Biochemist: A methionine on one of the target's helices sits among hydrophobic side chains from the binder. What are the two proteins?

The target is a response regulator transcription factor from Xanthomonadales, possibly a single domain of it: MKILLIEDDADKAREIVDFVKEFRGSLEVDEVRSFNSALKAICDRNRTYDAVLLDMSMPNFDVGANEPSGGAQESFAGRDLLMQMKMRRRTAPTIVVTMFDGFGEGNSRVSIENLAEQMSKNFPEFYIGHVYYSQTEDTWKAKLGTLLRGILD

The starting design is a 67-residue minibinder: SKSEETAEKIEEAIRVFRGYAEQVARGEYLFPSEEDLRRTFRGQLEGFLEYLEYLFDRLEEELEEEQ

Predicted starting complex, target first:
Amino acid sequence: MKILLIEDDADKAREIVDFVKEFRGSLEVDEVRSFNSALKAICDRNRTYDAVLLDMSMPNFDVGANEPSGGAQESFAGRDLLMQMKMRRRTAPTIVVTMFDGFGEGNSRVSIENLAEQMSKNFPEFYIGHVYYSQTEDTWKAKLGTLLRGILD
Amino acid sequence: SKSEETAEKIEEAIRVFRGYAEQVARGEYLFPSEEDLRRTFRGQLEGFLEYLEYLFDRLEEELEEEQ
């Protein structure tokens, strides 16, 4: 069984990979760090993923693909990737693992809860849910484990 | 046939993108700002066009093979 991890923060990616291996040592994890690399991995006909772990924010390109930073962070790139996956019929069960709790101010604020509702409505065939990641708390591990067990078992 | 399956994928891609564009036009697809809306819609359109071009190239090849 193989998981695609889409995450550009090295420390967060390390913690998630360590948890996934601890959860089930036989799982293989492919890691990508940008929107473009994620889309290439998803569309690669020689690759099949049993689950996708997806950050909401990511740069468009990897470092060294003609830009030192890989481009600006796109705040809702994860939602954009789900639409491309749906459009191309290249889907797999997807869990969003994010540090974002919202964007904007006051009544115009877009919360992770609002985005999750939209993702559930628009991508019900493969969007599983979201997990709020925190460096200072481990509650995300229990929630991620529950969601992964529902997909892989 | 391969060409019929590719034609079905073209039709589905168009249907999915149209549904997305309609949601954006009705304000049902959330954006943190007008700038983000324009940037995101542009990116989705570019991805859609790239996929359509790929599918049309595939369809042309499959039709030639089926002759």

Structural biologist: That methionine is the target's Met87, which lies with Met83 in a patch bordered by arginines. The binder meets it with two helices and the loop between them. All the structures and binding effects here are computed, not measured.

Biochemist: What does Gln23Tyr do in the binder's first helix?

Structural biologist: It ranks far worse than the start. Gln23 hydrogen-bonds to the target's Asn122, whereas the mutant has no reliable pose. A rigid ring may be unable to replace that flexible amide.

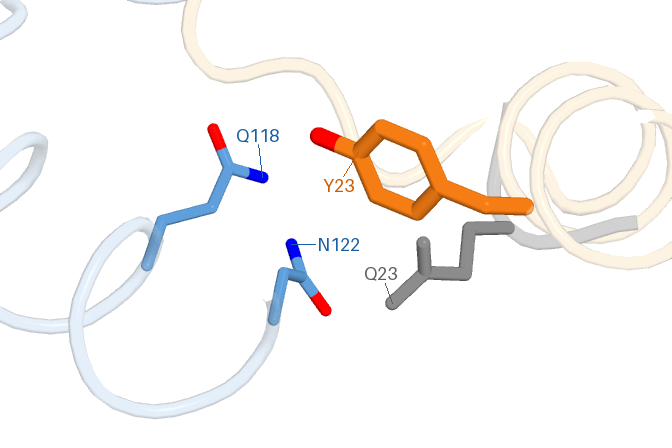
Gln23Tyr overlaid on the earlier pose near Gln118 and Asn122, with the old side chain gray, the new one orange and target residues blue. The close-ups each come from a single predicted structure, whose polar contacts are dashed; the text counts only contacts that most of the models share.

Biochemist: And Tyr51Phe, in the second helix?

Structural biologist: The mutation is predicted to be very harmful. Tyr51 packs against the target's Met87 and Arg88 and hydrogen-bonds to the Arg88 backbone. Phenylalanine lacks only the hydroxyl, yet the binding mode becomes uncertain, suggesting that this group matters.

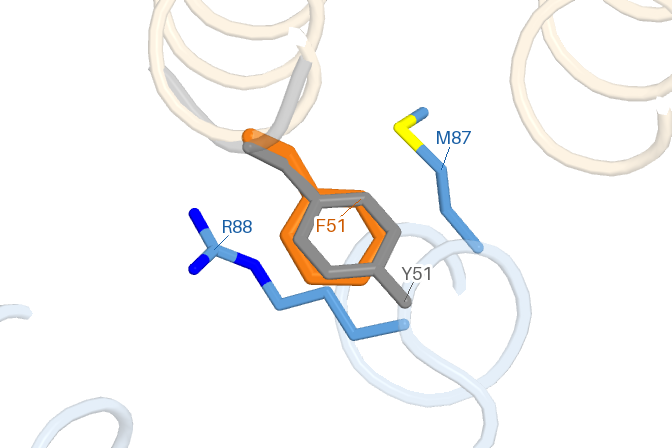
Tyr51Phe overlaid on the earlier pose, beside target Met87 and Arg88.

Biochemist: What about Arg39His in the same helix?

Structural biologist: That is expected to reduce affinity sharply. Arg39 lies against the target's Glu74 and forms a salt bridge with it. No dependable complex emerges with histidine, which is shorter and mostly neutral, and so probably cannot sustain that pairing.

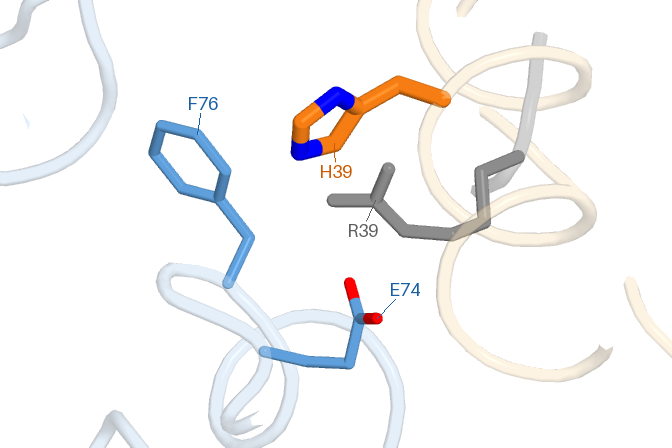
Arg39His with target Glu74 and Phe76.

Biochemist: How do Lys9Glu, Gly47Tyr and Phe56Tyr fare together?

Structural biologist: They rank far worse, and the binder adopts a different pose. Lys9 rests against the target's Arg89, while Glu9 finds no steady partner. Tyr47 reaches the target's Phe35 and Leu39 but lacks the glycine's backbone hydrogen bond to Arg88. Position 56 has no lasting contact either way. This mutant cannot tell us which mutation is responsible.

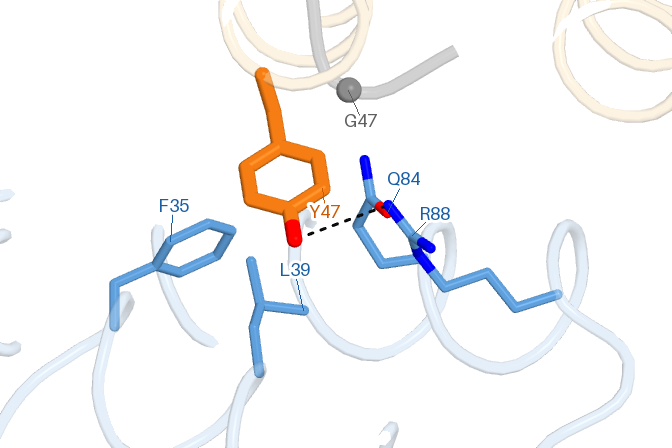
Gly47Tyr with target Phe35, Leu39, Gln84 and Arg88.

Biochemist: What happens with Tyr51His?

Structural biologist: A large loss of affinity is expected, and the binder cannot be placed with confidence. Histidine is aromatic and can hydrogen-bond, but it may be too short to cover the target's Met87 and reach the Arg88 backbone as tyrosine does.

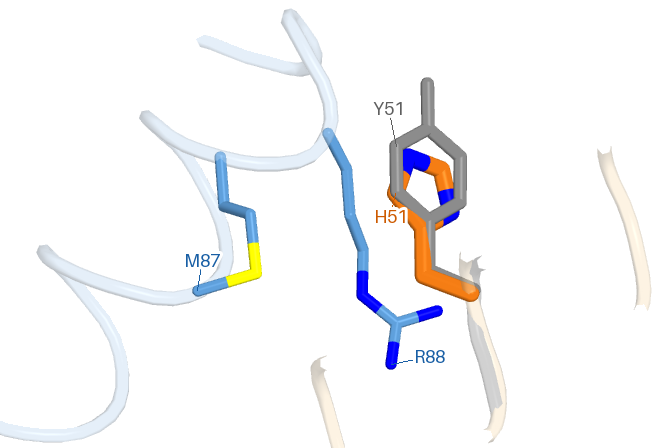
Tyr51His overlaid on the earlier pose, beside target Met87 and Arg88.

Biochemist: And Ala13Tyr in the first helix?

Structural biologist: This mutant ranks far below the start. Ala13 only grazes the target's Met87, and tyrosine leaves the pose unresolved. Perhaps there is no room for a ring there.

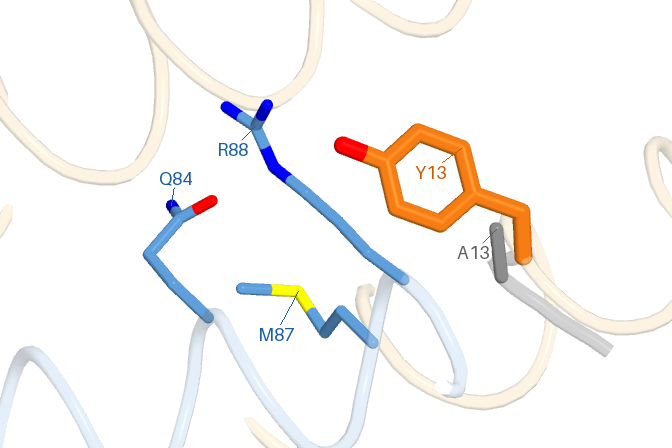
Ala13Tyr with target Gln84, Met87 and Arg88.

Biochemist: What does Gly47Tyr do alone?

Structural biologist: It ranks better and becomes the current lead. The backbone hydrogen bond to the target's Arg88 remains, and the new ring packs against Phe35, Leu39 and Gln84. Covering that surface apparently outweighs losing the binder's Lys9 contact with Arg89 and its Glu50 salt bridge to Arg88. The earlier triple mutant therefore probably suffered from one or both of its other mutations.

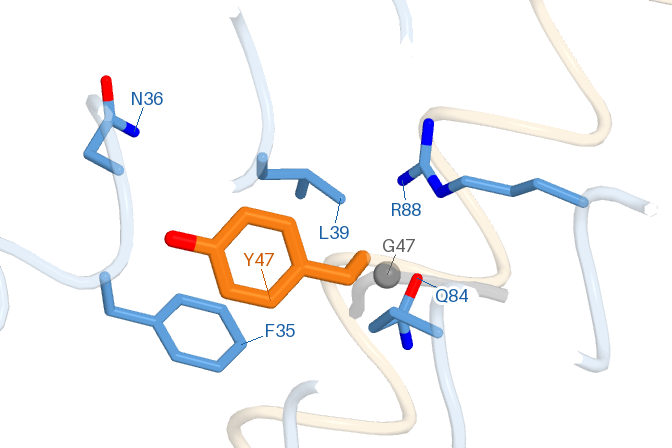
Gly47Tyr with target Phe35, Asn36, Leu39, Gln84 and Arg88.

Biochemist: With Tyr47 in place, how does Tyr20Trp compare?

Structural biologist: It is predicted to be harmful. Either ring at this first-helix position lies against the target's Met83, but with tryptophan the binder's Tyr29 loses its own contact with that methionine. The larger ring may crowd its neighbour.

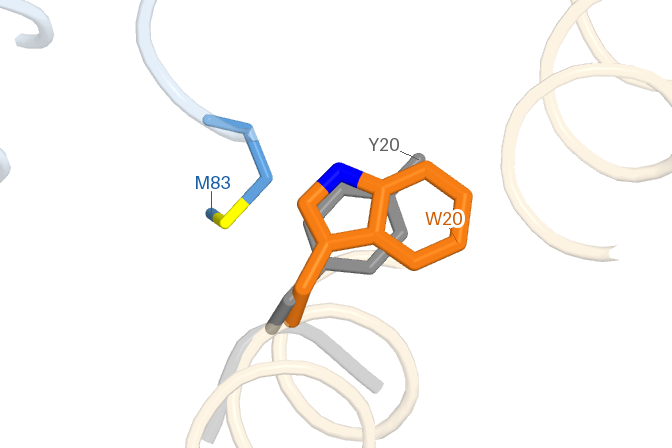
Tyr20Trp with target Met83.

Biochemist: What about Glu28Trp, Tyr29Phe and Phe31Tyr in the binder's loop?

Structural biologist: The trio ranks far worse, with no trustworthy pose. In the current lead, Glu28 makes a backbone hydrogen bond with the target's Gln118, and Phe31 only brushes the surface. Tyr29 packs against the target's Arg79, Met83 and Gln118 and hydrogen-bonds to Arg79. Removing its hydroxyl could contribute, but the effects cannot be separated.

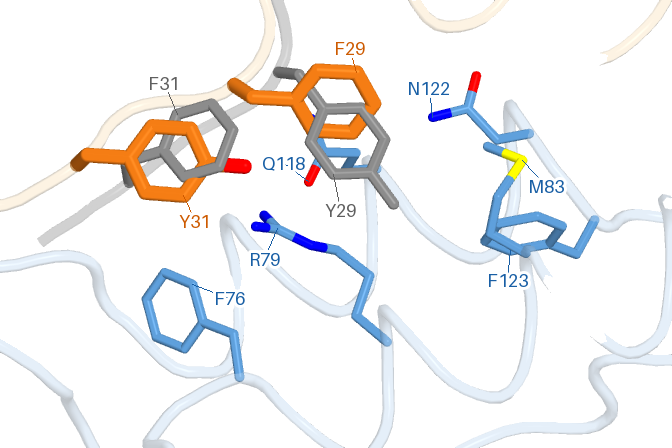
Tyr29Phe and Phe31Tyr overlaid on the earlier pose, near target Phe76, Arg79, Met83 and Gln118.

Biochemist: And Leu30Asp in that loop?

Structural biologist: It is expected to reduce affinity greatly. Leu30 nestles against the target's Val110 and Asn114, with a backbone hydrogen bond to Arg79. Aspartate gives no clear binding mode, plausibly because it replaces hydrophobic packing with a charge that is costly to bury.

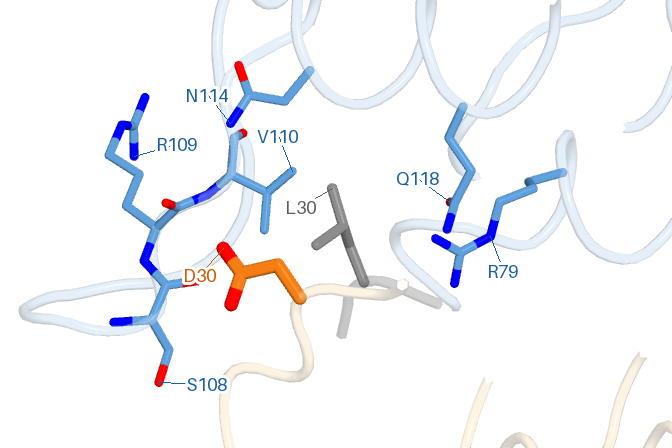
Leu30Asp overlaid on the earlier pose, near target Arg79, Val110 and Asn114.

Biochemist: How does the mutant with Glu12Arg, Ala13Val and Phe31His do?

Structural biologist: It ranks worse than the current lead. In the first helix, Glu12's salt bridge to the target's Arg89 gives way to a pairing of like charges, though Val13 now packs against Met87. His31 stays marginal. The binder's Leu30 gains contact with Gln118, but its Tyr29 stops packing against Met83 and Gln118, and its Pro32 loses a backbone hydrogen bond to Ser108. Charge repulsion is a plausible cause, though it is not isolated.

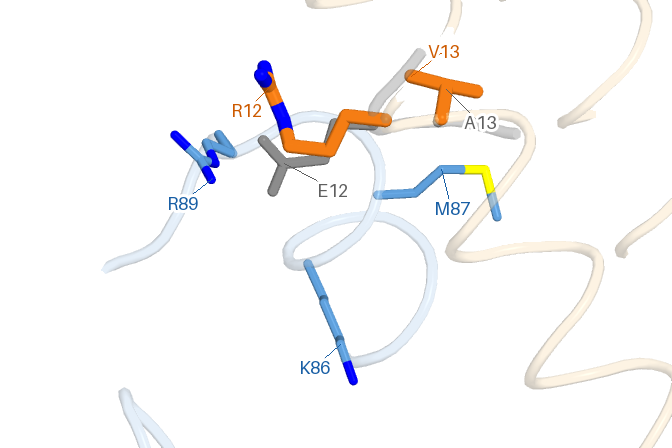
Glu12Arg and Ala13Val with target Lys86, Met87 and Arg89.

Biochemist: What does Tyr51Thr give?

Structural biologist: It is predicted to be strongly harmful, and the pose is in doubt. In the current lead, Tyr51 still covers the target's Met87 and Arg88, although its hydrogen bond is no longer evident. Threonine offers a hydroxyl but presumably too little reach or surface.

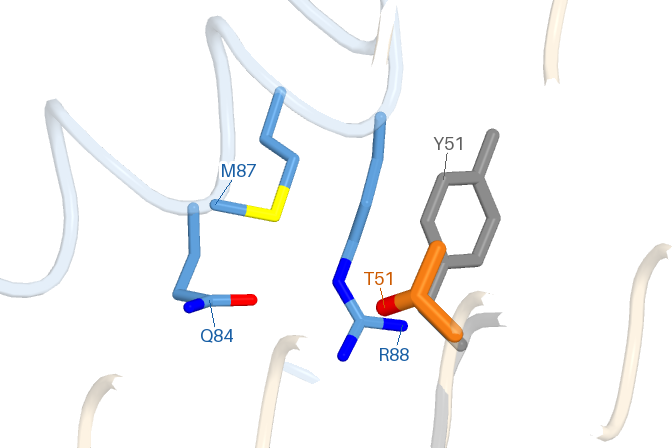
Tyr51Thr overlaid on the earlier pose, near target Gln84, Met87 and Arg88.

Biochemist: And Glu28Pro, Phe31Pro and Thr40Val together?

Structural biologist: They rank far worse and yield no convincing complex. Phe31 and the second helix's Thr40 hardly meet the target, but Glu28 bonds through its backbone to the target's Gln118. Proline restricts the backbone and has no amide hydrogen, so the loop may be distorted, although no single mutation can be blamed.

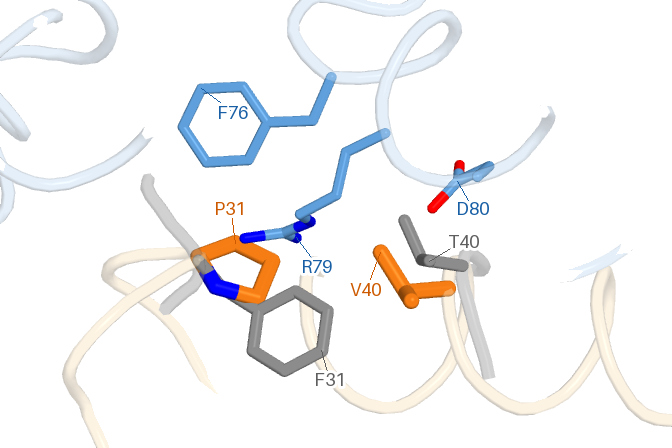
Phe31Pro and Thr40Val overlaid on the earlier pose, near target Phe76, Arg79 and Asp80.

Biochemist: What about Ala13Met, Arg39Tyr and Tyr51Gln?

Structural biologist: Affinity is expected to fall steeply, and the placement is unreliable. The mutant adds bulk beside the target's Met87, removes the charge that pairs with Glu74, and takes away the ring covering Met87 and Arg88. Each position has already proved sensitive alone, so any could contribute.

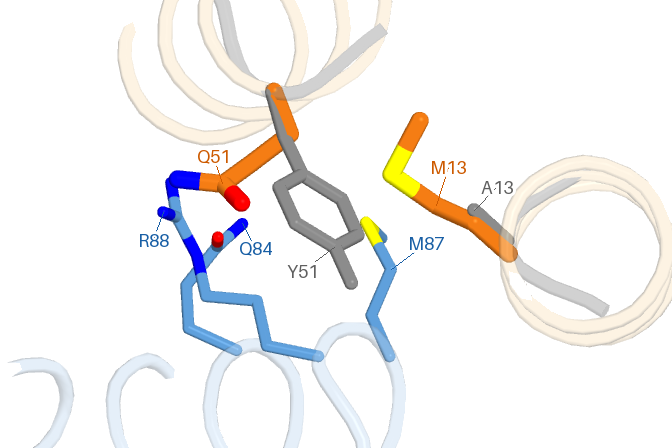
Tyr51Gln and Ala13Met overlaid on the earlier pose, near target Gln84, Met87 and Arg88.

Biochemist: How does Tyr47His compare?

Structural biologist: It is predicted to be harmless, ranking about level, so the current lead keeps tyrosine. Histidine still packs against the target's Phe35, Leu39 and Gln84. The backbone hydrogen bond to Arg88 disappears, as does the binder's Gln44 contact with Met83. Occupying this patch seems to matter more than which ring does it.

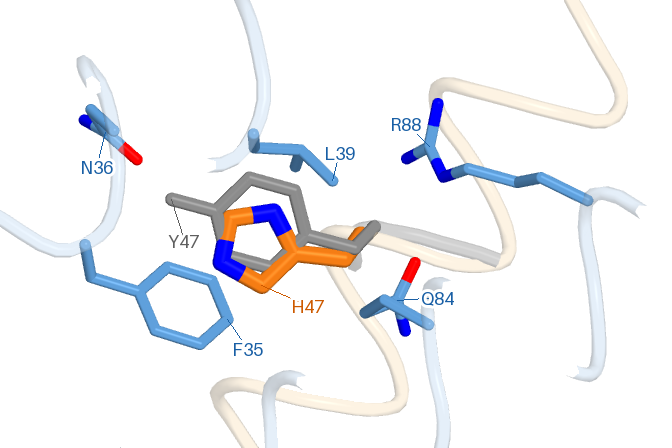
Tyr47His with target Phe35, Asn36, Leu39, Gln84 and Arg88.

Biochemist: And Glu8Trp, Tyr20Trp and Arg58Glu?

Structural biologist: That mutant ranks far worse, without a credible pose. Glu8 has no steady partner, and Arg58 sits near a like charge, the target's Arg45. Tyr20Trp, against the target's Met83, is already unfavorable alone, but the contacts do not explain the larger drop.

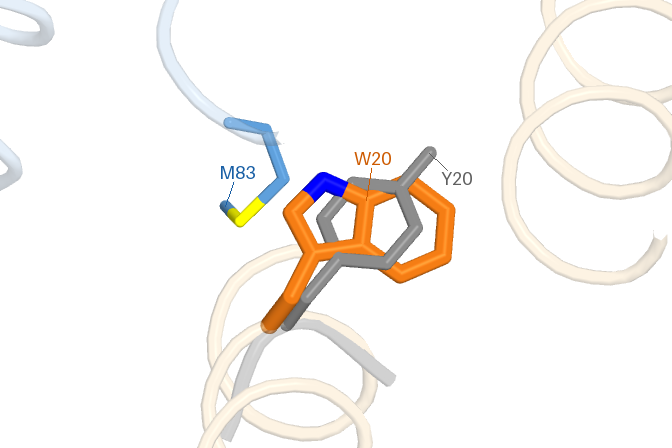
Tyr20Trp overlaid on the earlier pose, beside target Met83.

Biochemist: What does Tyr29Trp do in the loop?

Structural biologist: It is expected to enhance affinity, and it joins Tyr47 in the current lead. Tryptophan gives up tyrosine's hydrogen bond to the target's Arg79, but keeps the packing against Arg79, Met83 and Gln118 and extends to Asn122 and Phe123. The broader ring seems to more than repay the lost bond.

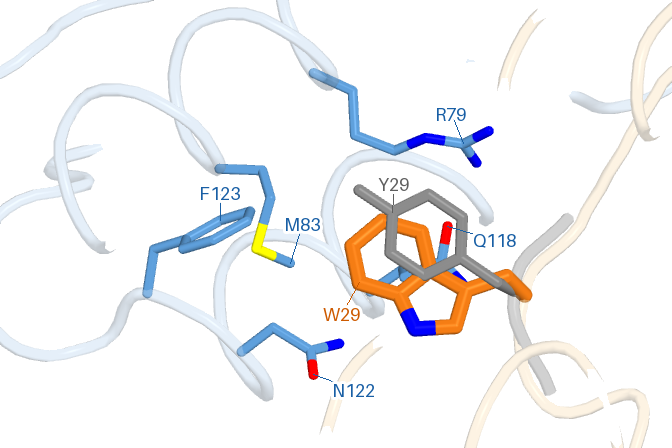
Tyr29Trp with target Arg79, Met83, Gln118, Asn122 and Phe123.

Biochemist: How do Val16Ile, Tyr47Leu and Glu62Asp fare on that background?

Structural biologist: Together they rank better, and all enter the current lead. Ile16, like valine, packs against the target's Lys86 and Met87. Leu47 no longer reaches Leu39 but retains Phe35, Gln84 and the backbone hydrogen bond to Arg88. Position 62 stays free of steady contacts. The binder's Lys9 regains its packing against Arg89, while Glu12 keeps only the salt bridge. A snugger aliphatic fit is possible, but the contacts do not clearly explain the gain or assign the credit.

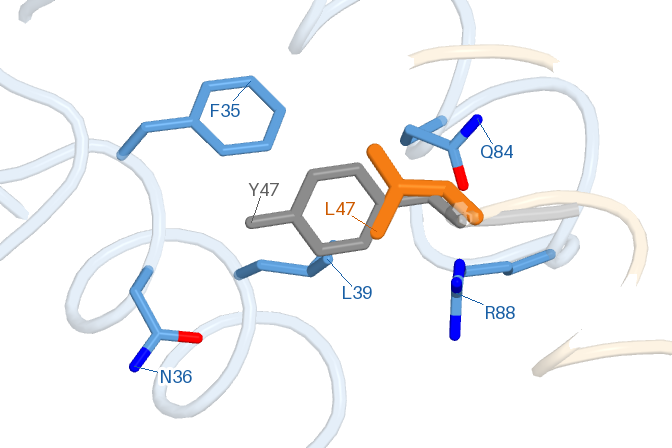
Tyr47Leu with target Phe35, Asn36, Leu39, Gln84 and Arg88.

Biochemist: And Lys9Arg, Phe17Val and Asp36Asn?

Structural biologist: The combination is predicted to be harmful. Lys9's packing against the target's Arg89 gives way to an arginine near the like charges of Arg45 and Arg89. Val17 loses phenylalanine's contact with Met87. Asn36 removes a negative charge near the target's Glu74, but the binder's Arg39 stops packing there, while its Pro32 picks up Gly104. Uncovering Met87 and crowding positive charges are both plausible costs.

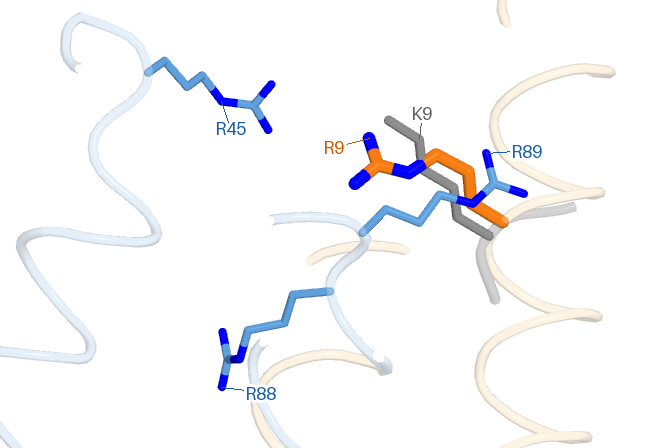
Lys9Arg with target Arg45, Arg88 and Arg89.

Biochemist: Which design is best overall?

Structural biologist: The one carrying Val16Ile, Tyr29Trp, Gly47Leu and Glu62Asp. It ranks far better than the start, and its interface is predicted with confidence.

Its sequence is: SKSEETAEKIEEAIRIFRGYAEQVARGEWLFPSEEDLRRTFRGQLELFLEYLEYLFDRLEEDLEEEQ

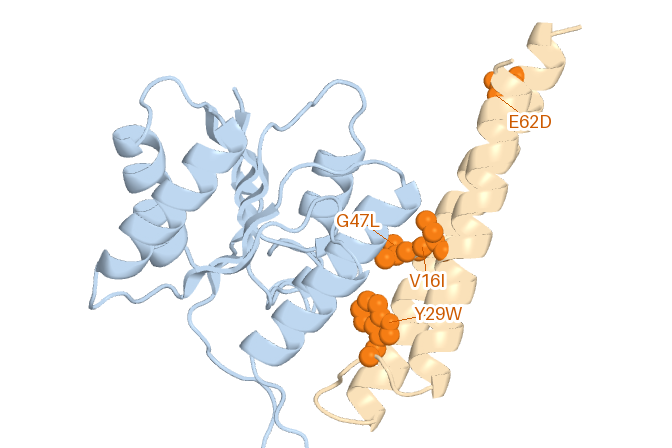
The final complex, with the target pale blue, the binder pale orange and side chains that differ from the start as orange spheres.

Biochemist: So what does this target want from a binder?

Structural biologist: The predictions favor hydrophobic cover for its methionines: the binder's Ile16, Phe17, Phe48 and Tyr51 around Met87, and Tyr20 and Trp29 against Met83. Position 29 benefits from a broad ring that reaches the target's Phe123. Position 47 prefers a substantial side chain against the target's Phe35, with tyrosine, histidine and leucine all accommodated. Position 51 favors tyrosine over every replacement tried, and position 30 favors leucine against the target's Val110.

Around that core, the predictions favor keeping the binder's polar partners: Gln23 for the target's Asn122, Arg39 for Glu74 and Glu12 for Arg89. Gln44 also holds its hydrogen bonds to the target's Asp80 and Gln84, though it is never varied. They argue against tyrosine at binder positions 13 and 23, tryptophan at 20 and aspartate at 30. More tentatively, since these appear only in combinations, they discourage new prolines in the loop and arginines facing the target's Arg89.